Q: The target is Dnd system-associated protein 4 from Alienimonas californiensis: MKDRVGIPEGYSDLMERLRRDDREGVFDTNQKTLMFAAAVGWATARDEVDLTEQVPSKTGDSIRLDIFRTADDLPFLDALAVDREDDLKVMSDERQPDRITLFEQYAAAGLAKMRHYCIEDNPDSLLDGLIRLMTDLDREAGGDLPGLDGVF

The starting design is a 94-residue minibinder: RDRRRLLRVIAALLRYIKDAMSGKLIKSRAARRAYERMFEAFLERLEEEEDDDDDEEEDEEEEERKEKKLIRLLTKLLRFIRIFFIAFFILRRR

The predicted pose of the binder on its target:
């Protein structure tokens, strides 16, 4: 039974920079970083990539699912899975590996976007890069939600 | 059993929205009221969709339609919270 969430290979350095412990960090934990990345991946890659492929991860480079359970964040993984498959059976105990795999694929897609905005575009700060990413996502979604200009 | 778990998922998404709107991250009173009006408008659109539902008797096909309606609500909540997710996890602590 799969009971750990792997950190997508090649993104550990980006995640370390994004941690609040670094001078420019944003996230408290790797769990929060992966959840944000999965939301970005859902928003940008849901219809565009094959999310059934396994995401490579280094041995030992993972987070116990119990950390998500203790934070009461497992429902977020359930929500992504139900949204993707349109079938409540994806929430069964036997489908837990499938839910974790989907979450990892969304997170990997999101981390790729985050790398683009936070590193490759060379913003003034990592937070500025993430704010621009979110602003672009809101515009692409049709703009029914308030813009982010006044929120931060 | 499956429906109850789905309702728990929907409740969790609503909790994320509530936490974001109550948060210290929306400093402007005007901006906070704008987000509240958006959520109220979102809820109003959901109520309008219910007016198209003329289910008279219970059967398994109607239960499946109710289930699909809840799944659509879940998708709409995911779309709504993607911006507020930032406020909950990143900026709430600032």
């Amino acid at each position: 039974m799969k009971d750990r969430v792997g950190i997508p290979e090649g993104y550990s350095d980006l995640m370390e920079r994004l941690r609040r412990d670094d001078r420019e960090g944003v996230f408290d934990t790797n769990q929060k970083t992966l959840m944000f990345a999965a939301a970005v991946g859902w928003a940008t890659a849901r219809d565009e990539v094959d999310l059934t492929e396994q995401v490579p991860s280094k041995t030992g480079d993972s987070i116990r699912l119990d950390i998500f359970r203790t934070a009461d964040d497992l429902p977020f993984l359930d929500a992504l899975a139900v949204d993707r498959e349109d079938d409540l059976k994806v929430m069964s105990d036997e489908r837990q590996p499938d839910r974790i795999t989907l979450f990892e694929q969304y997170a990997a897609a999101g981390l790729a976007k985050m790398r683009h905005y936070c590193i490759e575009d060379n913003p003034d700060s990592l937070l500025d890069g993430l704010i621009r990413l979110m602003t672009d996502l809101d515009r692409e979604a049709g703009g029914d939600l308030p813009g982010l200009d006044g929120v931060f | 059993r499956d429906r109850r778990r789905l309702l728990r998922v929907i409740a969790a998404l609503l909790r994320y929205i509530k936490d974001a709107m109550s948060g210290k991250l929306i400093k402007s009173r005007a901006a906070r009221r704008a987000y509240e009006r958006m959520f109220e408008a979102f809820l109003e659109r959901l109520e309008e969709e219910e007016d198209d539902d003329d289910d008279e008797e219970e059967d398994e096909e109607e239960e499946e339609r109710k289930e699909k309606k809840l799944i659509r609500l879940l998708t709409k909540l995911l779309r709504f919270i993607r911006i507020f997710f930032i406020a909950f996890f990143i900026l709430r602590r600032r």

Where do they meet?

A: Binder helices 1 and 3 lie across a largely hydrophobic target surface that includes M35, F36, W42, F76, A79, V82, L88 and M134, with aspartates around its edge. Structures and binding effects here are all computational judgements, not measurements. The starting design is the first reference.

Q: Would F89→Y/R93→H in the binder be a gain or a loss for binding?

A: Neither one, as predicted. The pose shifts and neither new residue keeps a steady contact. Removing R93 from beside the target's like-charged K32 may offset the loss of F89's packing on target K32 and M35.

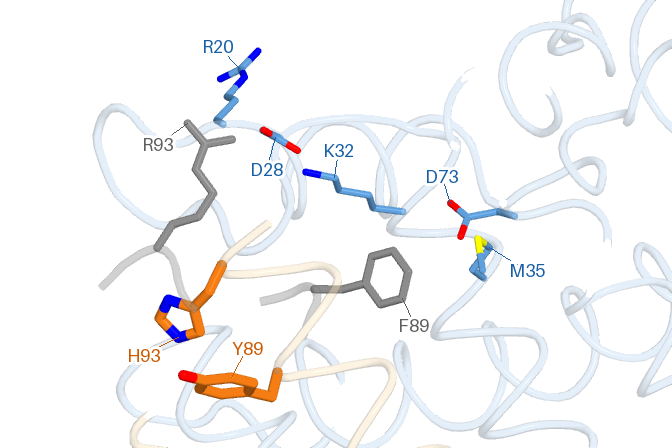
F89→Y/R93→H near target K32 and M35, with old side chains gray, new ones orange and target residues blue. Throughout, dashed lines are the polar contacts of just the one model drawn; only those that persist from model to model count as bonds in the text.

Q: Characterise the effect of Y16→Q/M38→E/R93→H.

A: Unfavourable: predicted binding suffers. In helix 1, Q16 trades a hydrogen bond to target D73 for one to D72's backbone, while H93 rests against target L127. In helix 2, E38 loses methionine's faint contact with target P146. These small changes don't clearly explain the drop.

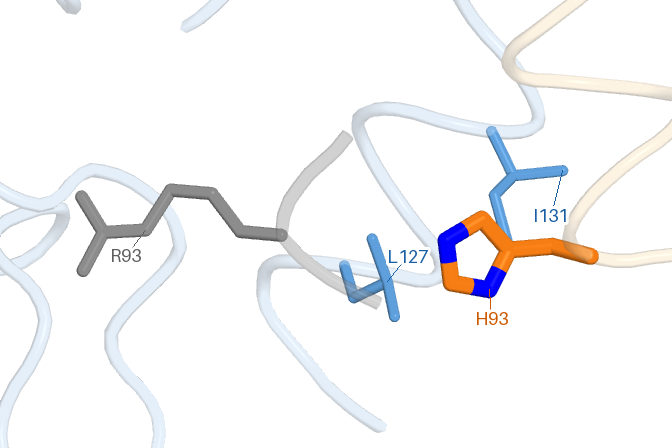
R93→H near target L127 and I131, with the old binder overlaid on the new pose.

Q: Would you expect L6→V/F89→Y to help this binder engage the target?

A: No, modelled engagement seems unaffected. The shorter V6 still reaches target L88, and Y89 lies against target K32 and M35 as phenylalanine does.

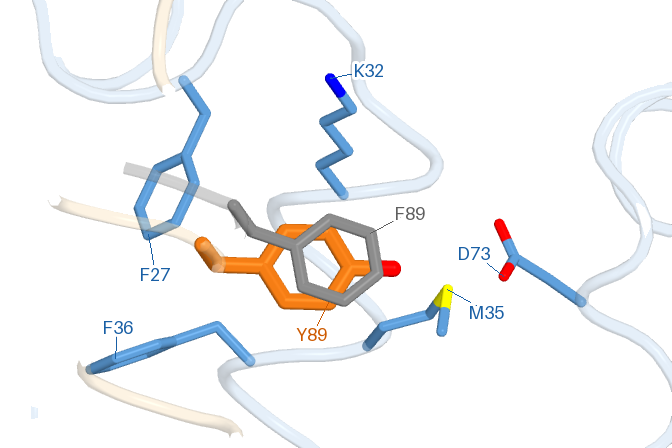
F89→Y beside target K32, M35 and F36.

Q: Is L78→Y/F85→L a gain or a loss?

A: A large predicted loss, with no reliable pose. In the reference's helix 3, L78 sits among target W42, A79, L80 and D83, and F85 covers target M35, F36 and F76. Tyrosine may crowd the first site, or leucine may fit the second poorly.

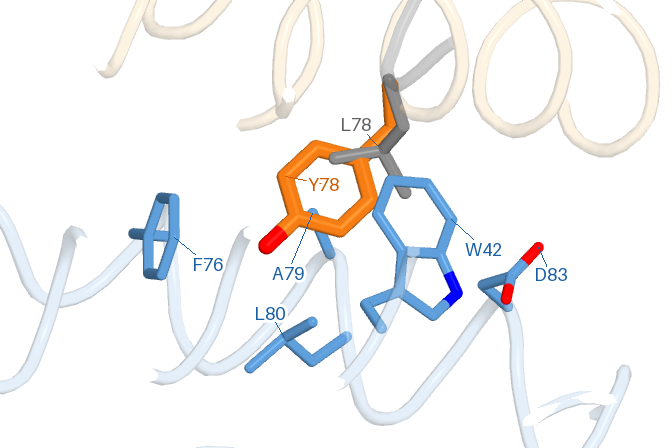
L78→Y among target W42, A79, L80 and D83.

Q: How would you characterise L6→E/F85→Y/F89→Y?

A: Strongly unfavourable for predicted binding. The pose moves, E6 leaves target L88 for M91, and neither tyrosine holds a steady contact. A charge at 6 and a hydroxyl at 85 may both be poor matches for hydrophobic surroundings.

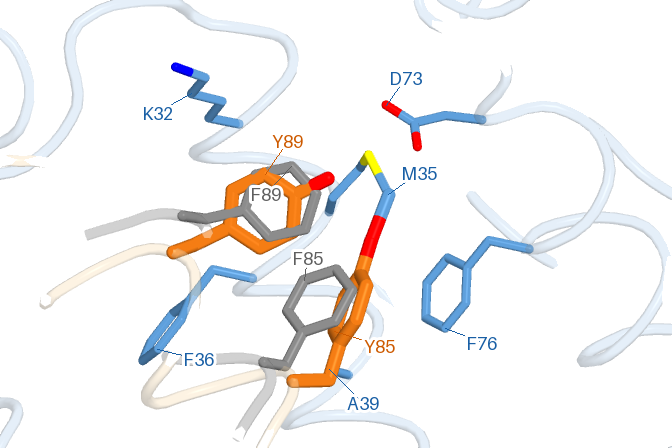
F85→Y/F89→Y near target K32, M35, F36 and F76.

Q: Should L74→Y/F89→Y help engagement?

A: No, it is predicted to hinder it severely. Y74 retains leucine's contacts with target A79, V82 and D83 and adds backbone hydrogen bonds, but binder I71 loses target V82 and binder T75 loses its bond to target D83. Y89 keeps its contacts, so the likelier cause is the bulky ring at 74 disturbing its neighbours.

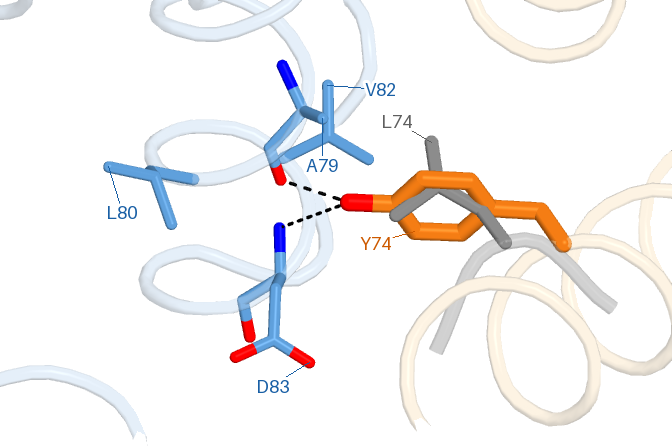
L74→Y beside target A79, V82 and D83.

Q: Gain or loss for Y16→W/L74→P?

A: A loss, in the prediction. W16 swaps the hydrogen bond to target D73 for packing on F76, and P74 keeps only target A79. Proline probably distorts helix 3: the pose shifts, and binder I71 and L78 each lose a contact.

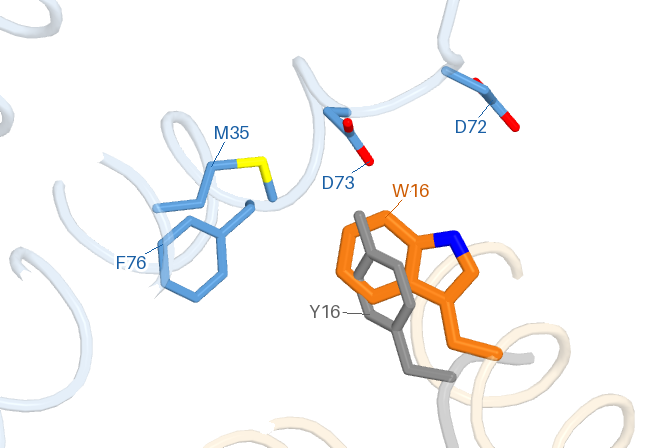
Y16→W near target D72, D73 and F76.

Q: Characterise R5→F/Y35→R.

A: Very unfavourable: the prediction finds no dependable pose. Binder R5 forms a salt bridge with target D78 and a hydrogen bond to M91's backbone, neither of which a phenyl ring can supply. Binder Y35 only grazes target P146, though replacing it could also upset helix 2.

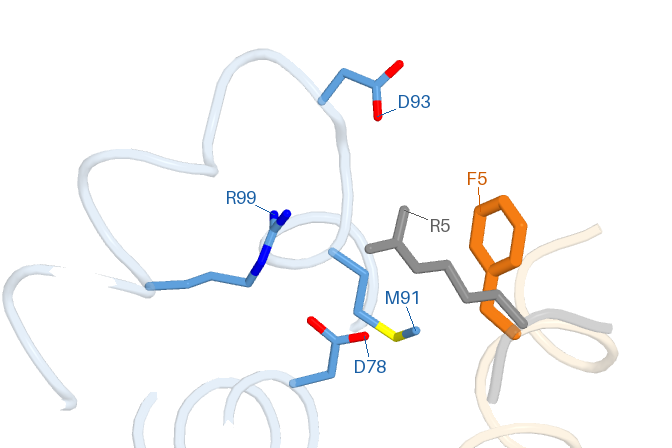
R5→F near target D78, M91 and R99.

Q: Would you expect Y16→Q/I86→L/F89→Y to help?

A: Yes, by prediction it should, and this variant becomes the reference. Q16 keeps the hydrogen bond to target D73 and adds one to D72's backbone. L86 retains target F36 and M134 and also reaches L130 and F152, while Y89 has no steady contact. Leucine's shape may fill this hydrophobic patch better, although no variant tests it alone.

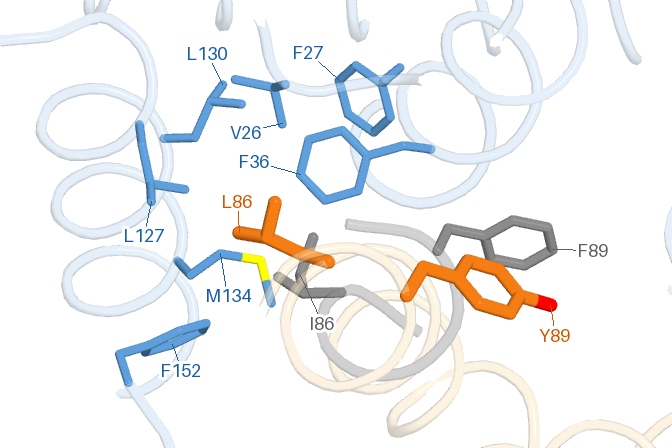
I86→L/F89→Y with target F36, L130, M134 and F152.

Q: Would L6→F/S28→N/Y35→H be a gain or a loss?

A: A large computed loss. F6 spreads from target L88 onto V82 and M91, but binder R5 loses its salt bridge to target D78. N28 has less contact than serine with target G150, and H35 keeps target P146 but loses V151. Crowding at helix 1 or a looser hold on the target's tail could be responsible.

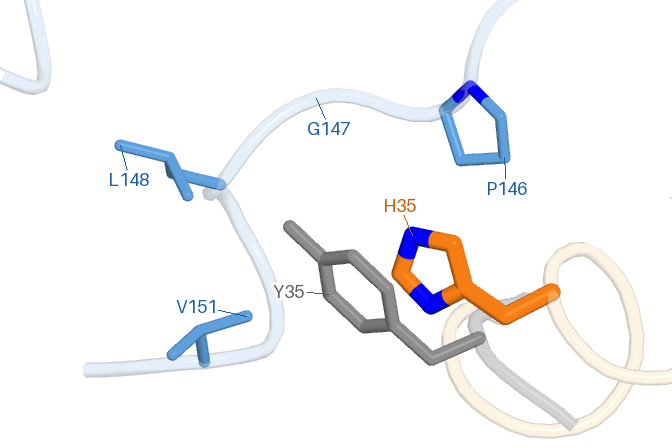
Y35→H near target P146 and V151.

Q: Characterise the effect of T75→K/I81→Y.

A: Favourable: predicted binding improves, making this the reference. T75 touches target W42 and hydrogen-bonds to D83, whereas K75 forms salt bridges with target D83 and D86 and bonds to D83's backbone. Y81 meets target F76, as isoleucine does. A long, positive side chain plausibly suits this acidic edge, though tyrosine may contribute too.

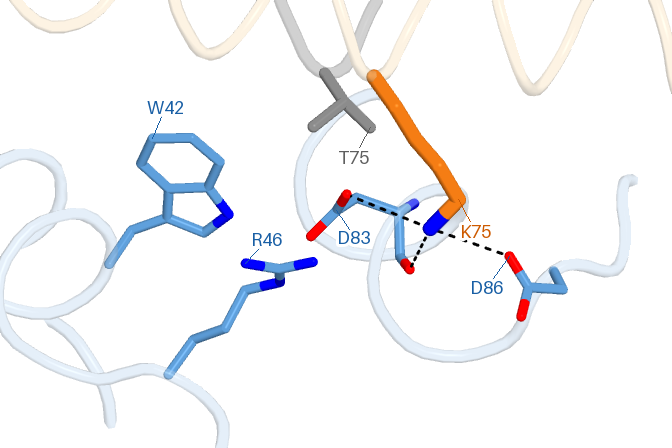
T75→K beside target D83 and D86.

Q: Do you expect V9→M/Y81→L to aid engagement?

A: No, it should hinder modelled engagement badly. M9 touches the same target residues as valine, P75, D78 and A79, but binder R5's salt bridge to D78 disappears. L81 loses contact with target F76. Extra length at 9 or the missing ring at 81 may be the cause.

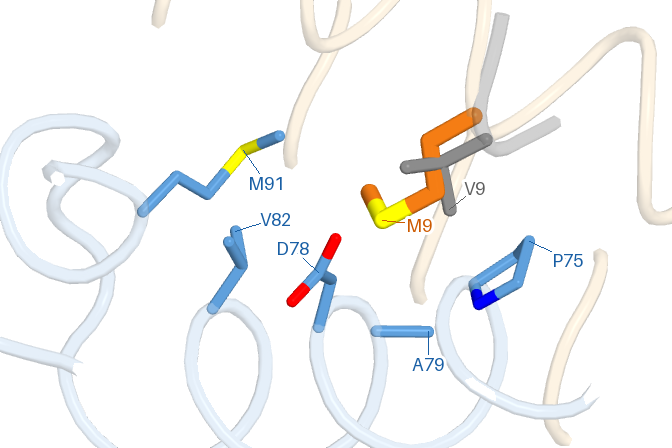
V9→M against target P75, D78 and A79.

Q: Is R5→K/F85→M a gain or a loss?

A: A predicted gain, and the new reference. K5 still rests on target M91 but gives up the hydrogen bond to it and the salt bridge to D78, while escaping the target's like-charged R99. M85 keeps target M35 and loses A39. Less repulsion or a more flexible fit may help, but the contacts don't settle it.

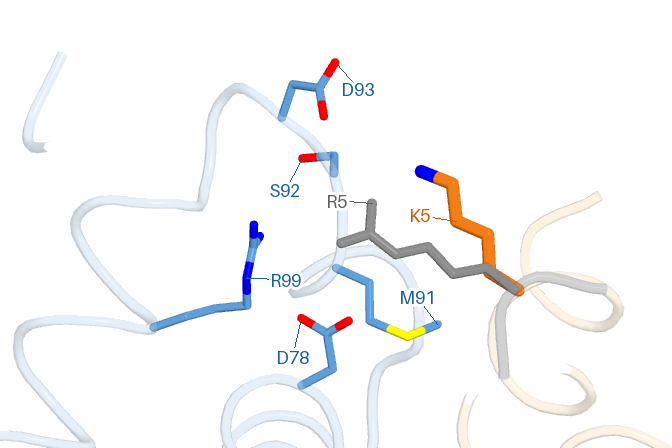
R5→K near target D78, M91 and R99.

Q: How would you characterise Y35→M/R79→E?

A: Unfavourable: computed binding suffers. E79 gains a salt bridge with target R46 but loses arginine's links to target A141, D144 and L145. M35 keeps target V151 but loses P146 and the hydrogen bond to G147. Binder K27 and S28 also lose their backbone bonds to target G150, suggesting that the target's tail is held less well.

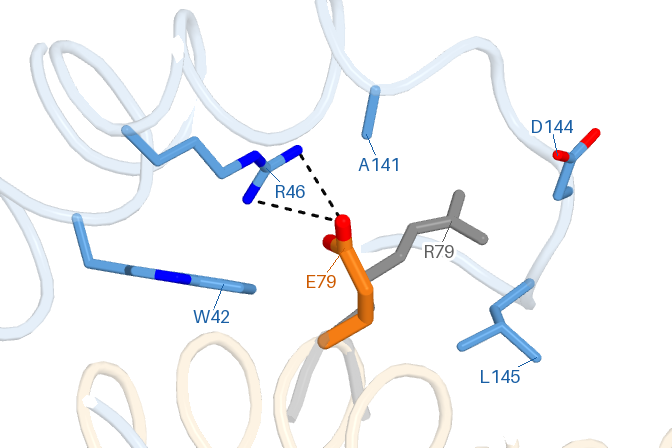
R79→E near target R46, D144 and L145.

Q: Would you expect L6→I/L74→Y/R93→W to help?

A: No, it is predicted to hinder engagement greatly, leaving no trustworthy pose. In the reference, L6 meets target L88, L74 meets target A79 and V82, and R93's backbone bonds to target R20. Tyrosine at 74 is again a suspect, though the other mutations may share the blame.

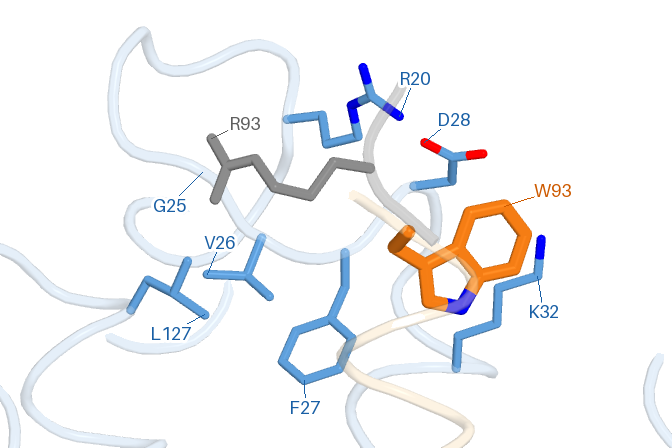
R93→W near target R20 and K32.

Q: Which design comes out best overall?

A: The one carrying R5→K/Y16→Q/T75→K/I81→Y/F85→M/I86→L/F89→Y, which has a confidently modelled interface and is predicted to bind far better than the start: RDRRKLLRVIAALLRQIKDAMSGKLIKSRAARRAYERMFEAFLERLEEEEDDDDDEEEDEEEEERKEKKLIRLLKKLLRFYRIFMLAFYILRRR

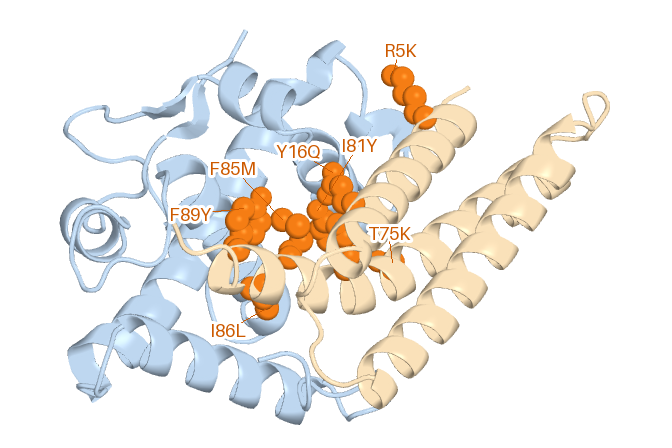
The final complex, with the target pale blue, the binder pale orange and side chains that differ from the start as orange spheres.

Q: What does this target want from a binder?

A: The predictions favour a hydrophobic face on helix 3. Binder I71, L74 and L78 cover the target's surface from W42 and A79 to L88, Y81 meets target F76, and M85, L86 and I90 cover the patch around target M35, F36 and M134. Position 89 accepts either phenylalanine or tyrosine. Helix 1 adds modest aliphatic side chains at 6 and 9, with lysine at 5 against target M91.

At the acidic rim, they favour positive or hydrogen-bonding partners: binder K75 for target D83 and D86, R79 for target D144, and Q16 for target D72. Binder Y35 and the backbone of K27 and S28 hold the target's tail.

They disfavour variants that put a ring at binder position 5, 6, 74 or 78, proline at 74, methionine at 9, leucine at 81, leucine or tyrosine at 85, or glutamate at 6 or 79, as well as those that replace Y35. Every variant combines mutations, so each single-position preference is an inference.